# Reading a nanobody interface on a Mut7-C domain

The target is a Mut7-C RNase domain-containing protein from Roseivirga, and the sequence used here may be just one domain of it.

Target sequence: MRCSSGKIQYDSQQLAEDALIDQHIYKGFAEHQGPQNVYECRDCGYWHMTSKNAERLPRLQEMIDSGEMRKKQQASQWERRF

The binder is a nanobody, starting from this sequence: QVQLVESGGGLVQPGGRLRLSCAASGFDFDGYLMQWYRQSPGTERELVAAILIFTGKTDYGDSVKGRFTISRDNAKTTVYLEMNSLKPEDTATYYCSAASVDEEYWGRGTQVTVSS

Modelled complex:
Amino acid sequence: MRCSSGKIQYDSQQLAEDALIDQHIYKGFAEHQGPQNVYECRDCGYWHMTSKNAERLPRLQEMIDSGEMRKKQQASQWERRF
Amino acid sequence: QVQLVESGGGLVQPGGRLRLSCAASGFDFDGYLMQWYRQSPGTERELVAAILIFTGKTDYGDSVKGRFTISRDNAKTTVYLEMNSLKPEDTATYYCSAASVDEEYWGRGTQVTVSS
């Protein structure tokens, strides 16, 4: 909320990437839903998530391709119900 | 309505310890990144510690690694900061924040003063 873009500021690339992956697992986003990558903002110097015009974060792509993301999402939904 | 309420701040001597609490309500706690920031007059805010509530992954600022521990209690929707081996340089207002993809919330802050 401190960036002029209105985007959430993450203090490091690693934190932003970890948060992105966790949001995909927690929210159960389909492959093209939700944020797809992170970037360092030239205006504020912090990291943001983005869902537009972005190459997908390699770690997210690998988890999707291997089926790991779907497995984690399914496990997450089951555990949260119980 | 969202609330983040910090408590546990106070005055302590160098080498002392404190435990801060951030009680959260009004949002789905499990889906958030919870963070402790601090700021002193004349300085930029500094990330102290972060925890991804869903997985429990943590991160720490370099200046507090090994001395501070962030933890969570999901049943109470509360995040803690255990502060050990406190130094005068840790004197600051400590703020709790909650962030997700679309939303960010901040508490009012609690003062920690480390002085003889």

The target's site is largely helical, with acidic D18 and D22, polar Q23, basic K27, and the nonpolar surfaces of L15, A19, I25 and Y26. Loop residues such as M1, Y10, D11, F29 and P35 add to it, as do M49 on a strand and S76 on another helix.

Numbering runs sequentially along each chain, without an antibody scheme, and every replacement is in the binder. All structures and binding effects here are predictions, not measurements, and they may be mistaken.

## 1. D30M and F54Q

What happens with D30M in CDR1 and F54Q in CDR2? The calculation strongly disfavors the pair. In the starting design, D30 rests against the target's Y26, while F54 lies against the target's I25, Y26 and S76. The variant has no reliable predicted placement, so its contacts cannot be read. Trading a broad ring for a polar amide could cost nonpolar contact, but we cannot separate that from the loss of the aspartate.

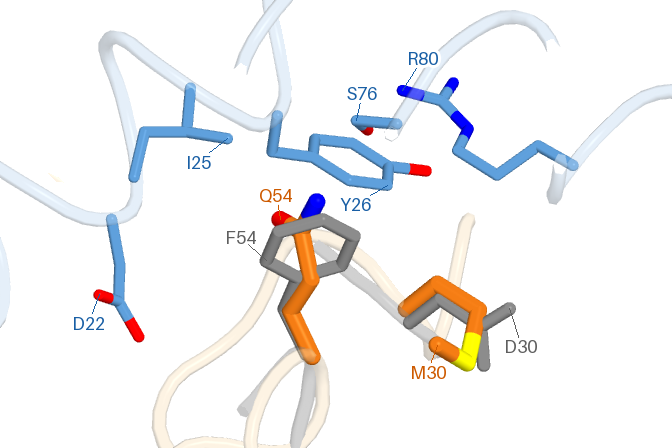
D30M and F54Q laid onto the earlier pose near target I25, Y26 and S76, with old side chains gray, new ones orange and target residues blue. Dashes in these pictures mark polar contacts in a single prediction; the text follows the consensus of the predictions, so the two can differ.

## 2. L33Y and Q35L

How do L33Y and Q35L, both in CDR1, fare together? They are strongly disfavored. The binder's L33 sits against the target's Y10 and L15, whereas Q35 only grazes the target's D11 and L15. After the change, the model cannot place the binder with confidence. Tyrosine may be too bulky for the leucine's space, though either replacement could be responsible.

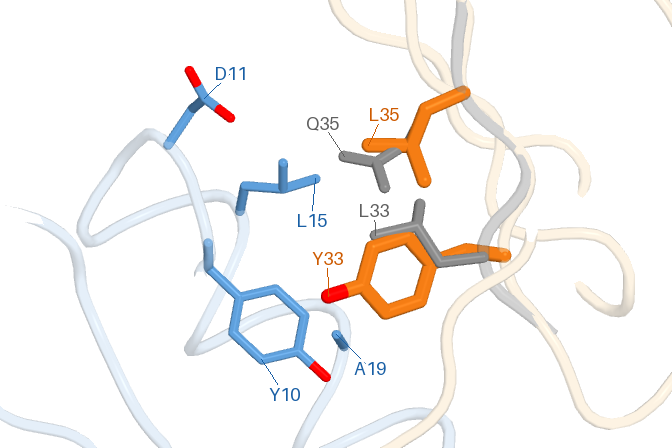
L33Y and Q35L laid onto the earlier pose, with target Y10, D11, L15 and A19.

## 3. L33F

And what of L33F alone? This too is strongly disfavored by the calculation, again without a dependable pose. Phenylalanine is hydrophobic like leucine and lacks tyrosine's hydroxyl, so polarity is an unlikely explanation. The space beside the target's Y10 and L15 probably suits leucine's shape better than a rigid ring. The starting design remains the best so far.

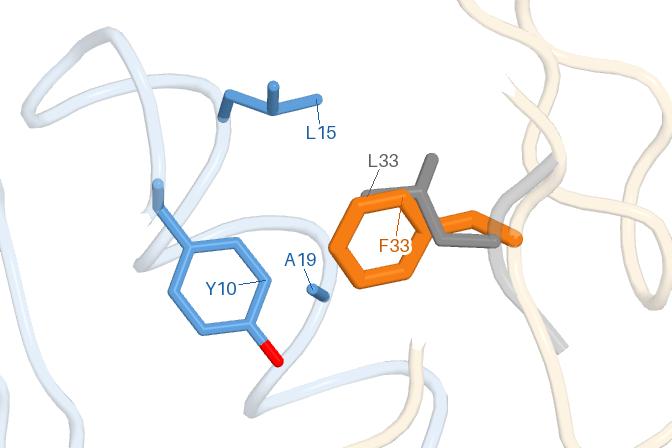
L33F laid onto the earlier pose, with target Y10, L15 and A19.

## 4. V101F

What does V101F do in CDR3? The calculation favors it, and it becomes the best design so far. Valine touches the target's Q23, P35 and M49. Phenylalanine gives up M49, keeps Q23 and P35, and reaches K27 and F29, while its backbone forms a hydrogen bond to Q23. The binder's D28 also settles against the target's Y26. The likely lesson is that this patch has room for a ring, which can cover proline, an aromatic neighbour and the hydrocarbon part of a lysine.

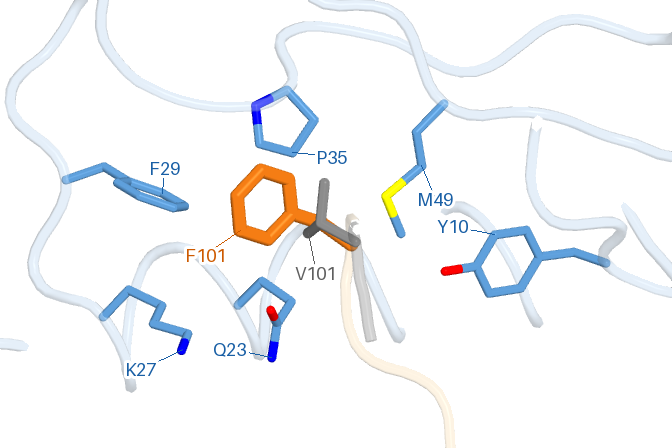
V101F among target Q23, K27, F29, P35 and M49.

## 5. S100R

Next door in CDR3, how does S100R fare? It is strongly disfavored. The serine's backbone hydrogen-bonds to the target's Y10. Arginine loses that bond, leans on the target's Q23 and brings its positive charge close to the target's K27. The binder's F101 also loses its hold on the target's Q23 and F29. New contacts from binder A50 to target L15 and from F101 to target M49 evidently do not compensate. Repulsion and bulk may both disturb the loop.

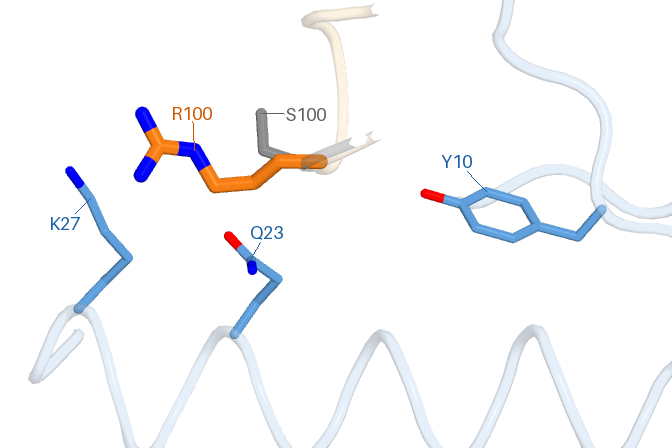
S100R with target Y10, Q23 and K27.

## 6. F54Y and S100D

What follows from F54Y in CDR2 together with S100D in CDR3? The pair is favored by the calculation and joins V101F in the best design so far. Y54 keeps the ring's contacts with the target's I25, Y26 and S76, and adds hydrogen bonds to S76 and E79. D100 keeps the backbone bond to the target's Y10 and forms a salt bridge with K27. Binder T55 loses its hydrogen bond to target D22. Each replacement plausibly adds a polar partner while preserving what was there, but neither can take the credit alone.

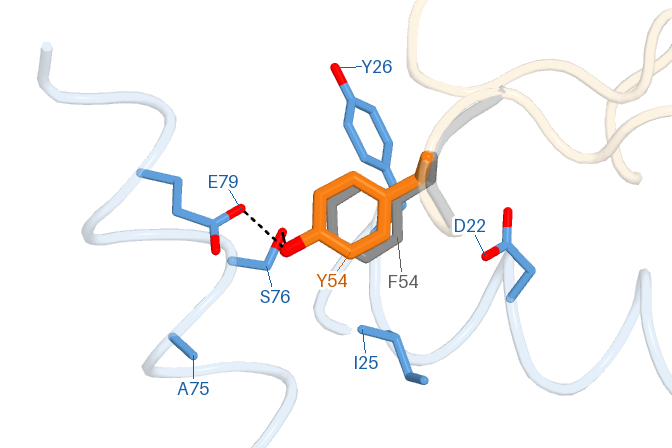
F54Y with target I25, Y26, S76 and E79.

## 7. Y32F and T55S

What about Y32F in CDR1 with T55S in CDR2, each a little smaller than before? The calculation favors them, and both are carried forward. Position 32 makes no steady target contact in either form, and position 55 goes from brushing the target's D22 to no lasting contact. Nearby, binder I53 and Y54 now lie against D22, and I53 bonds to it through the backbone, although Y54 loses its bond to target E79. The benefit may come indirectly from how CDR2 settles, and it cannot be assigned to either replacement.

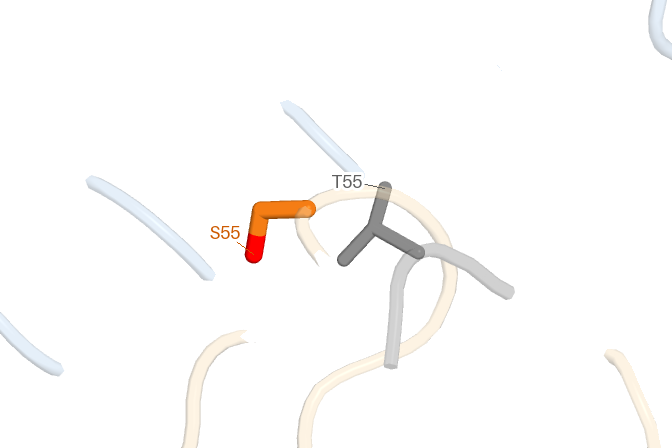
T55S, with the earlier binder laid onto the new pose and no target residue near enough to draw.

## 8. S55K

How does the same CDR2 position respond to S55K? The replacement is strongly disfavored. Serine has no steady target contact, and lysine only skims the target's D22 and E79, forming no salt bridge. Binder Y54 regains its bond to E79, but I53 loses its contacts with D22, and A50 leaves the target's L15. The long side chain seems to shift the loop without finding a partner of its own.

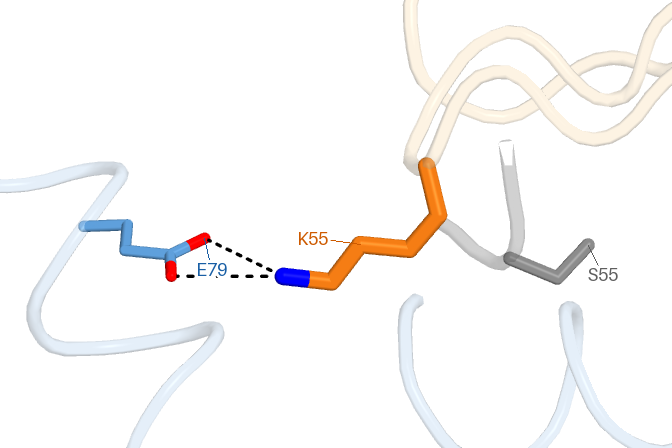
S55K near target E79, with the earlier binder laid onto the new pose.

## 9. Y54K

One position back, what does Y54K do? The calculation strongly disfavors it. Tyrosine spans the target's D22, I25, Y26 and S76 and hydrogen-bonds to S76. Of these, lysine keeps only a touch on S76, while adding a salt bridge to target E79. Binder D28 gains a salt bridge to target R80, and S55 replaces I53 in bonding to D22. Exposed charge pairs compete with water, and here they apparently cannot make up for the surface a ring covers.

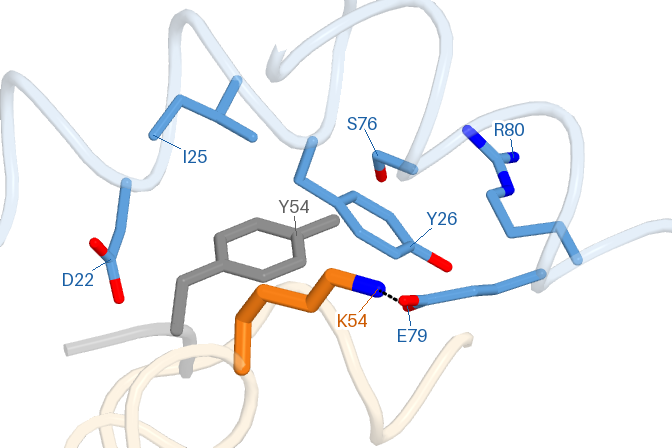
Y54K with target D22, I25, Y26, S76 and E79.

## 10. F101Y

What does the added hydroxyl of F101Y mean for CDR3? The calculation is essentially indifferent, so the best design so far keeps phenylalanine. Tyrosine makes the same backbone bond to the target's Q23 and lies against the same Q23, K27, F29 and P35. The ring appears to do the work, with the hydroxyl finding no target partner.

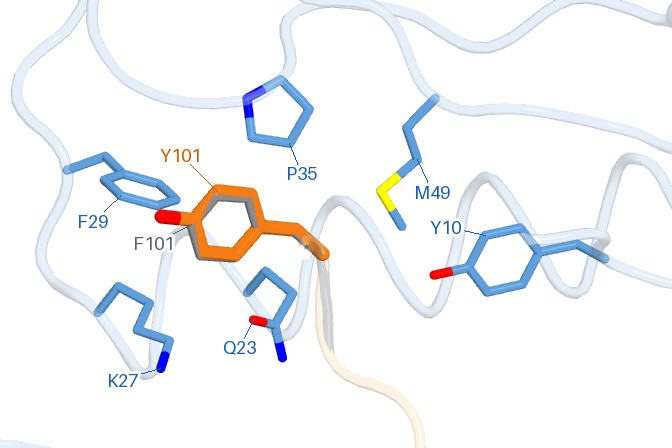
F101Y among target Q23, K27, F29 and P35.

## 11. I53K and E103D

How do I53K in CDR2 and E103D in CDR3 fare? They are disfavored. K53 keeps the backbone bond to the target's D22 but swaps isoleucine's close contact there for a salt bridge to E79. Position 103 hardly reaches the target's R2 and I8 in either form. Binder Y54 and S55 gain bonds to D22, yet the salt bridges from binder K57 to target D18 and from binder D100 to target K27 disappear. Those losses may outweigh the gains, though we cannot tell which replacement causes them.

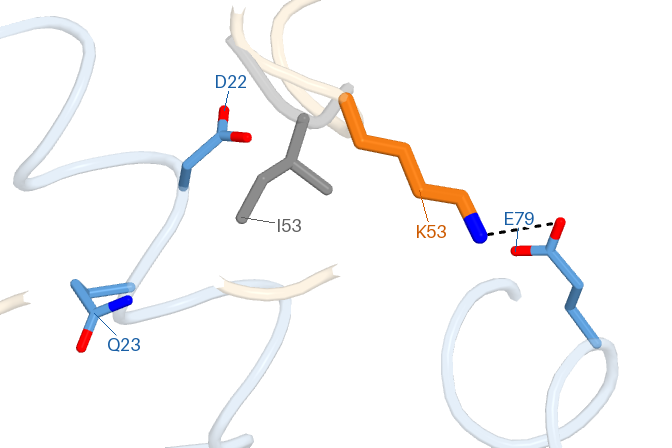
I53K with target D22, Q23 and E79.

## 12. G31A and S55A

What happens with two alanines, G31A in CDR1 and S55A in CDR2? The pair is strongly disfavored by the calculation. A31 retains glycine's backbone bond to the target's Q23 and adds contact with Y26, while position 55 still has no steady partner. Binder D28 no longer rests on target Y26, and binder Y54 exchanges close contact with target D22 for a backbone bond. These modest shifts do not explain so large an effect. Glycine may permit a loop shape that alanine resists, but that remains a guess.

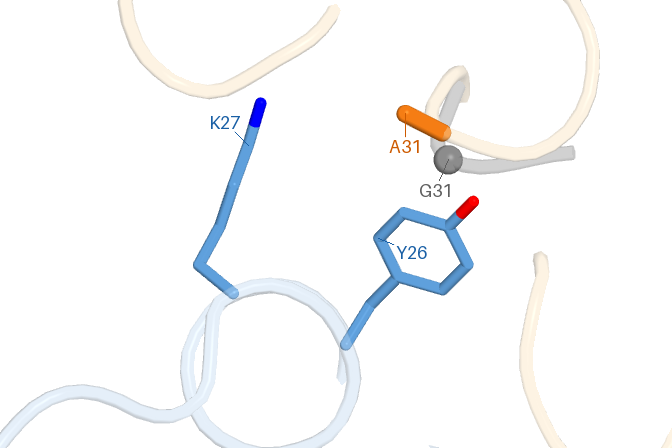
G31A beside target Y26 and K27.

## 13. D100Q

Back in CDR3, what is the effect of D100Q? The calculation strongly disfavors it. Aspartate has the backbone bond to the target's Y10 and the salt bridge to K27. Glutamine loses both, and instead touches and hydrogen-bonds to the target's Q23, while binder F101 loses its own bond to Q23. In CDR2, S55 takes over from I53 at target D22. Arginine disturbed CDR3 similarly, which suggests that length matters here as well as charge: short serine and aspartate both preserve the bond to Y10.

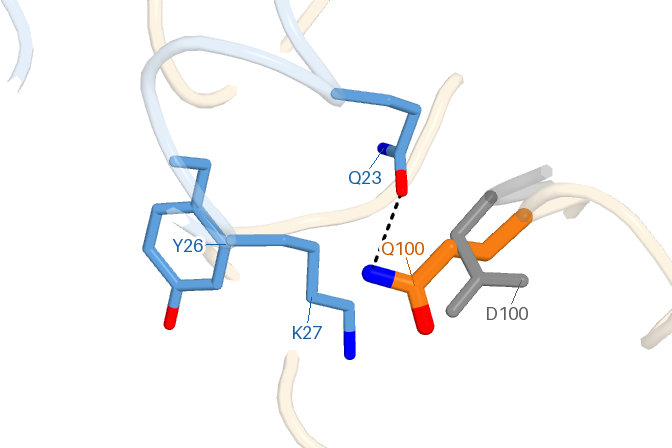
D100Q with target Q23, Y26 and K27.

## 14. L33I and I53T

What comes of L33I in CDR1 with I53T in CDR2? This design is strongly disfavored. I33 keeps leucine's contact with the target's L15 but loses Y10, and T53 gives up isoleucine's hold on D22. Binder S55 bonds to D22 and Y37 reaches target M1. However, Y54 loses its bond to target S76, and F101 loses its bond to target Q23 and its contact with K27. Isoleucine branches closer to the backbone than leucine and may fit poorly, though T53 could equally contribute.

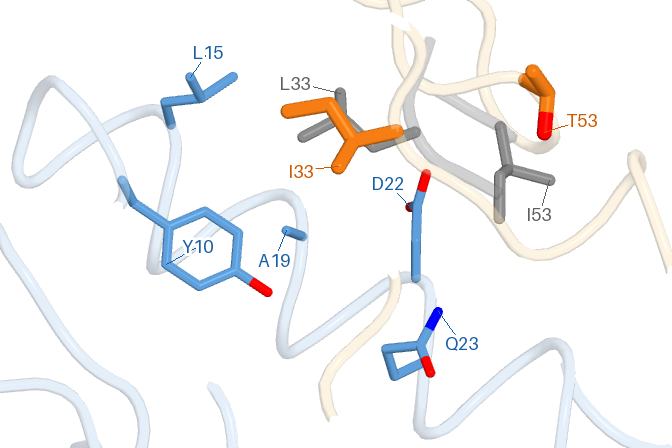
L33I and I53T with target Y10, L15, D22 and Q23.

## 15. I53E and E103Q

How about I53E in CDR2 with E103Q in CDR3? The pair is neither favored nor disfavored, and is not carried forward. E53 still touches the target's D22, now setting like charges close together, and trades the backbone bond there for a hydrogen bond to Q23. Position 103 remains at the fringe of target R2 and I8. Binder Y54 and S55 gain bonds to D22, while Y54 loses its contact with target Y26 and its bond to S76, and binder Y37 loses its bond to target D11. Gains and losses seem to cancel, so position 53 need not be hydrophobic, at least in this pairing.

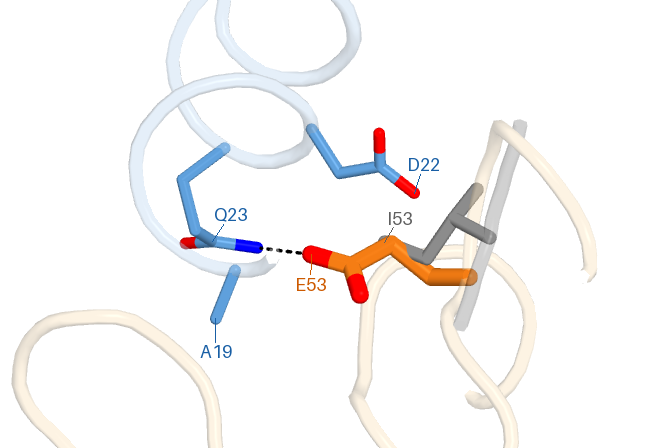
I53E with target A19, D22 and Q23.

## 16. D102Y

What does D102Y do in CDR3? It is disfavored by the calculation. Tyrosine keeps aspartate's backbone bond to the target's R2 and adds contact with F29. Meanwhile the binder's F101 leaves the target's K27 and F29 for G34 and M49. The new ring appears to compete with its neighbour for the same surface.

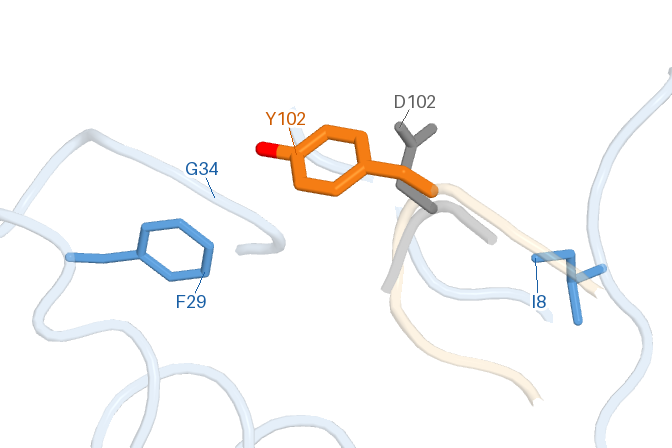
D102Y with target I8, F29 and G34.

## The resulting design

The best design overall is design 7, which carries Y32F, F54Y, T55S, S100D and V101F. The calculation strongly favors it over the start, and its interface is modelled with confidence.

Final sequence: QVQLVESGGGLVQPGGRLRLSCAASGFDFDGFLMQWYRQSPGTERELVAAILIYSGKTDYGDSVKGRFTISRDNAKTTVYLEMNSLKPEDTATYYCSAADFDEEYWGRGTQVTVSS

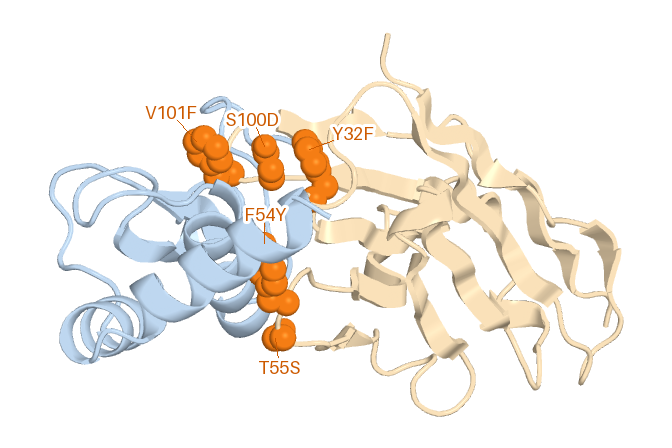
The whole final complex, with the target pale blue, the binder pale orange and side chains that differ from the start as orange spheres.

## What this target wants

The predictions favor two aromatic anchors on the binder. At 101, phenylalanine or tyrosine covers the target's Q23, K27, F29 and P35. At 54, a ring covers the target's I25 and Y26, and tyrosine can also bond to S76. Binder position 100 is best kept short, with aspartate pairing with target K27 while its backbone holds Y10. At 33, leucine against target Y10 and L15 is preferred to everything else tried, although only phenylalanine was tried alone.

Around these, the favored model keeps binder G31 bonded to target Q23, L52 and I53 against target D22, K57 paired with target D18, and framework Y37 bonded to target D11. Serine suits binder position 55, even without a steady contact.

The predictions argue against rings at binder positions 33 and 102, long side chains at 100, and lysine at 54 or 55. A new salt bridge or contact tends to be a poor bargain here when it displaces the contacts that already seat the loops.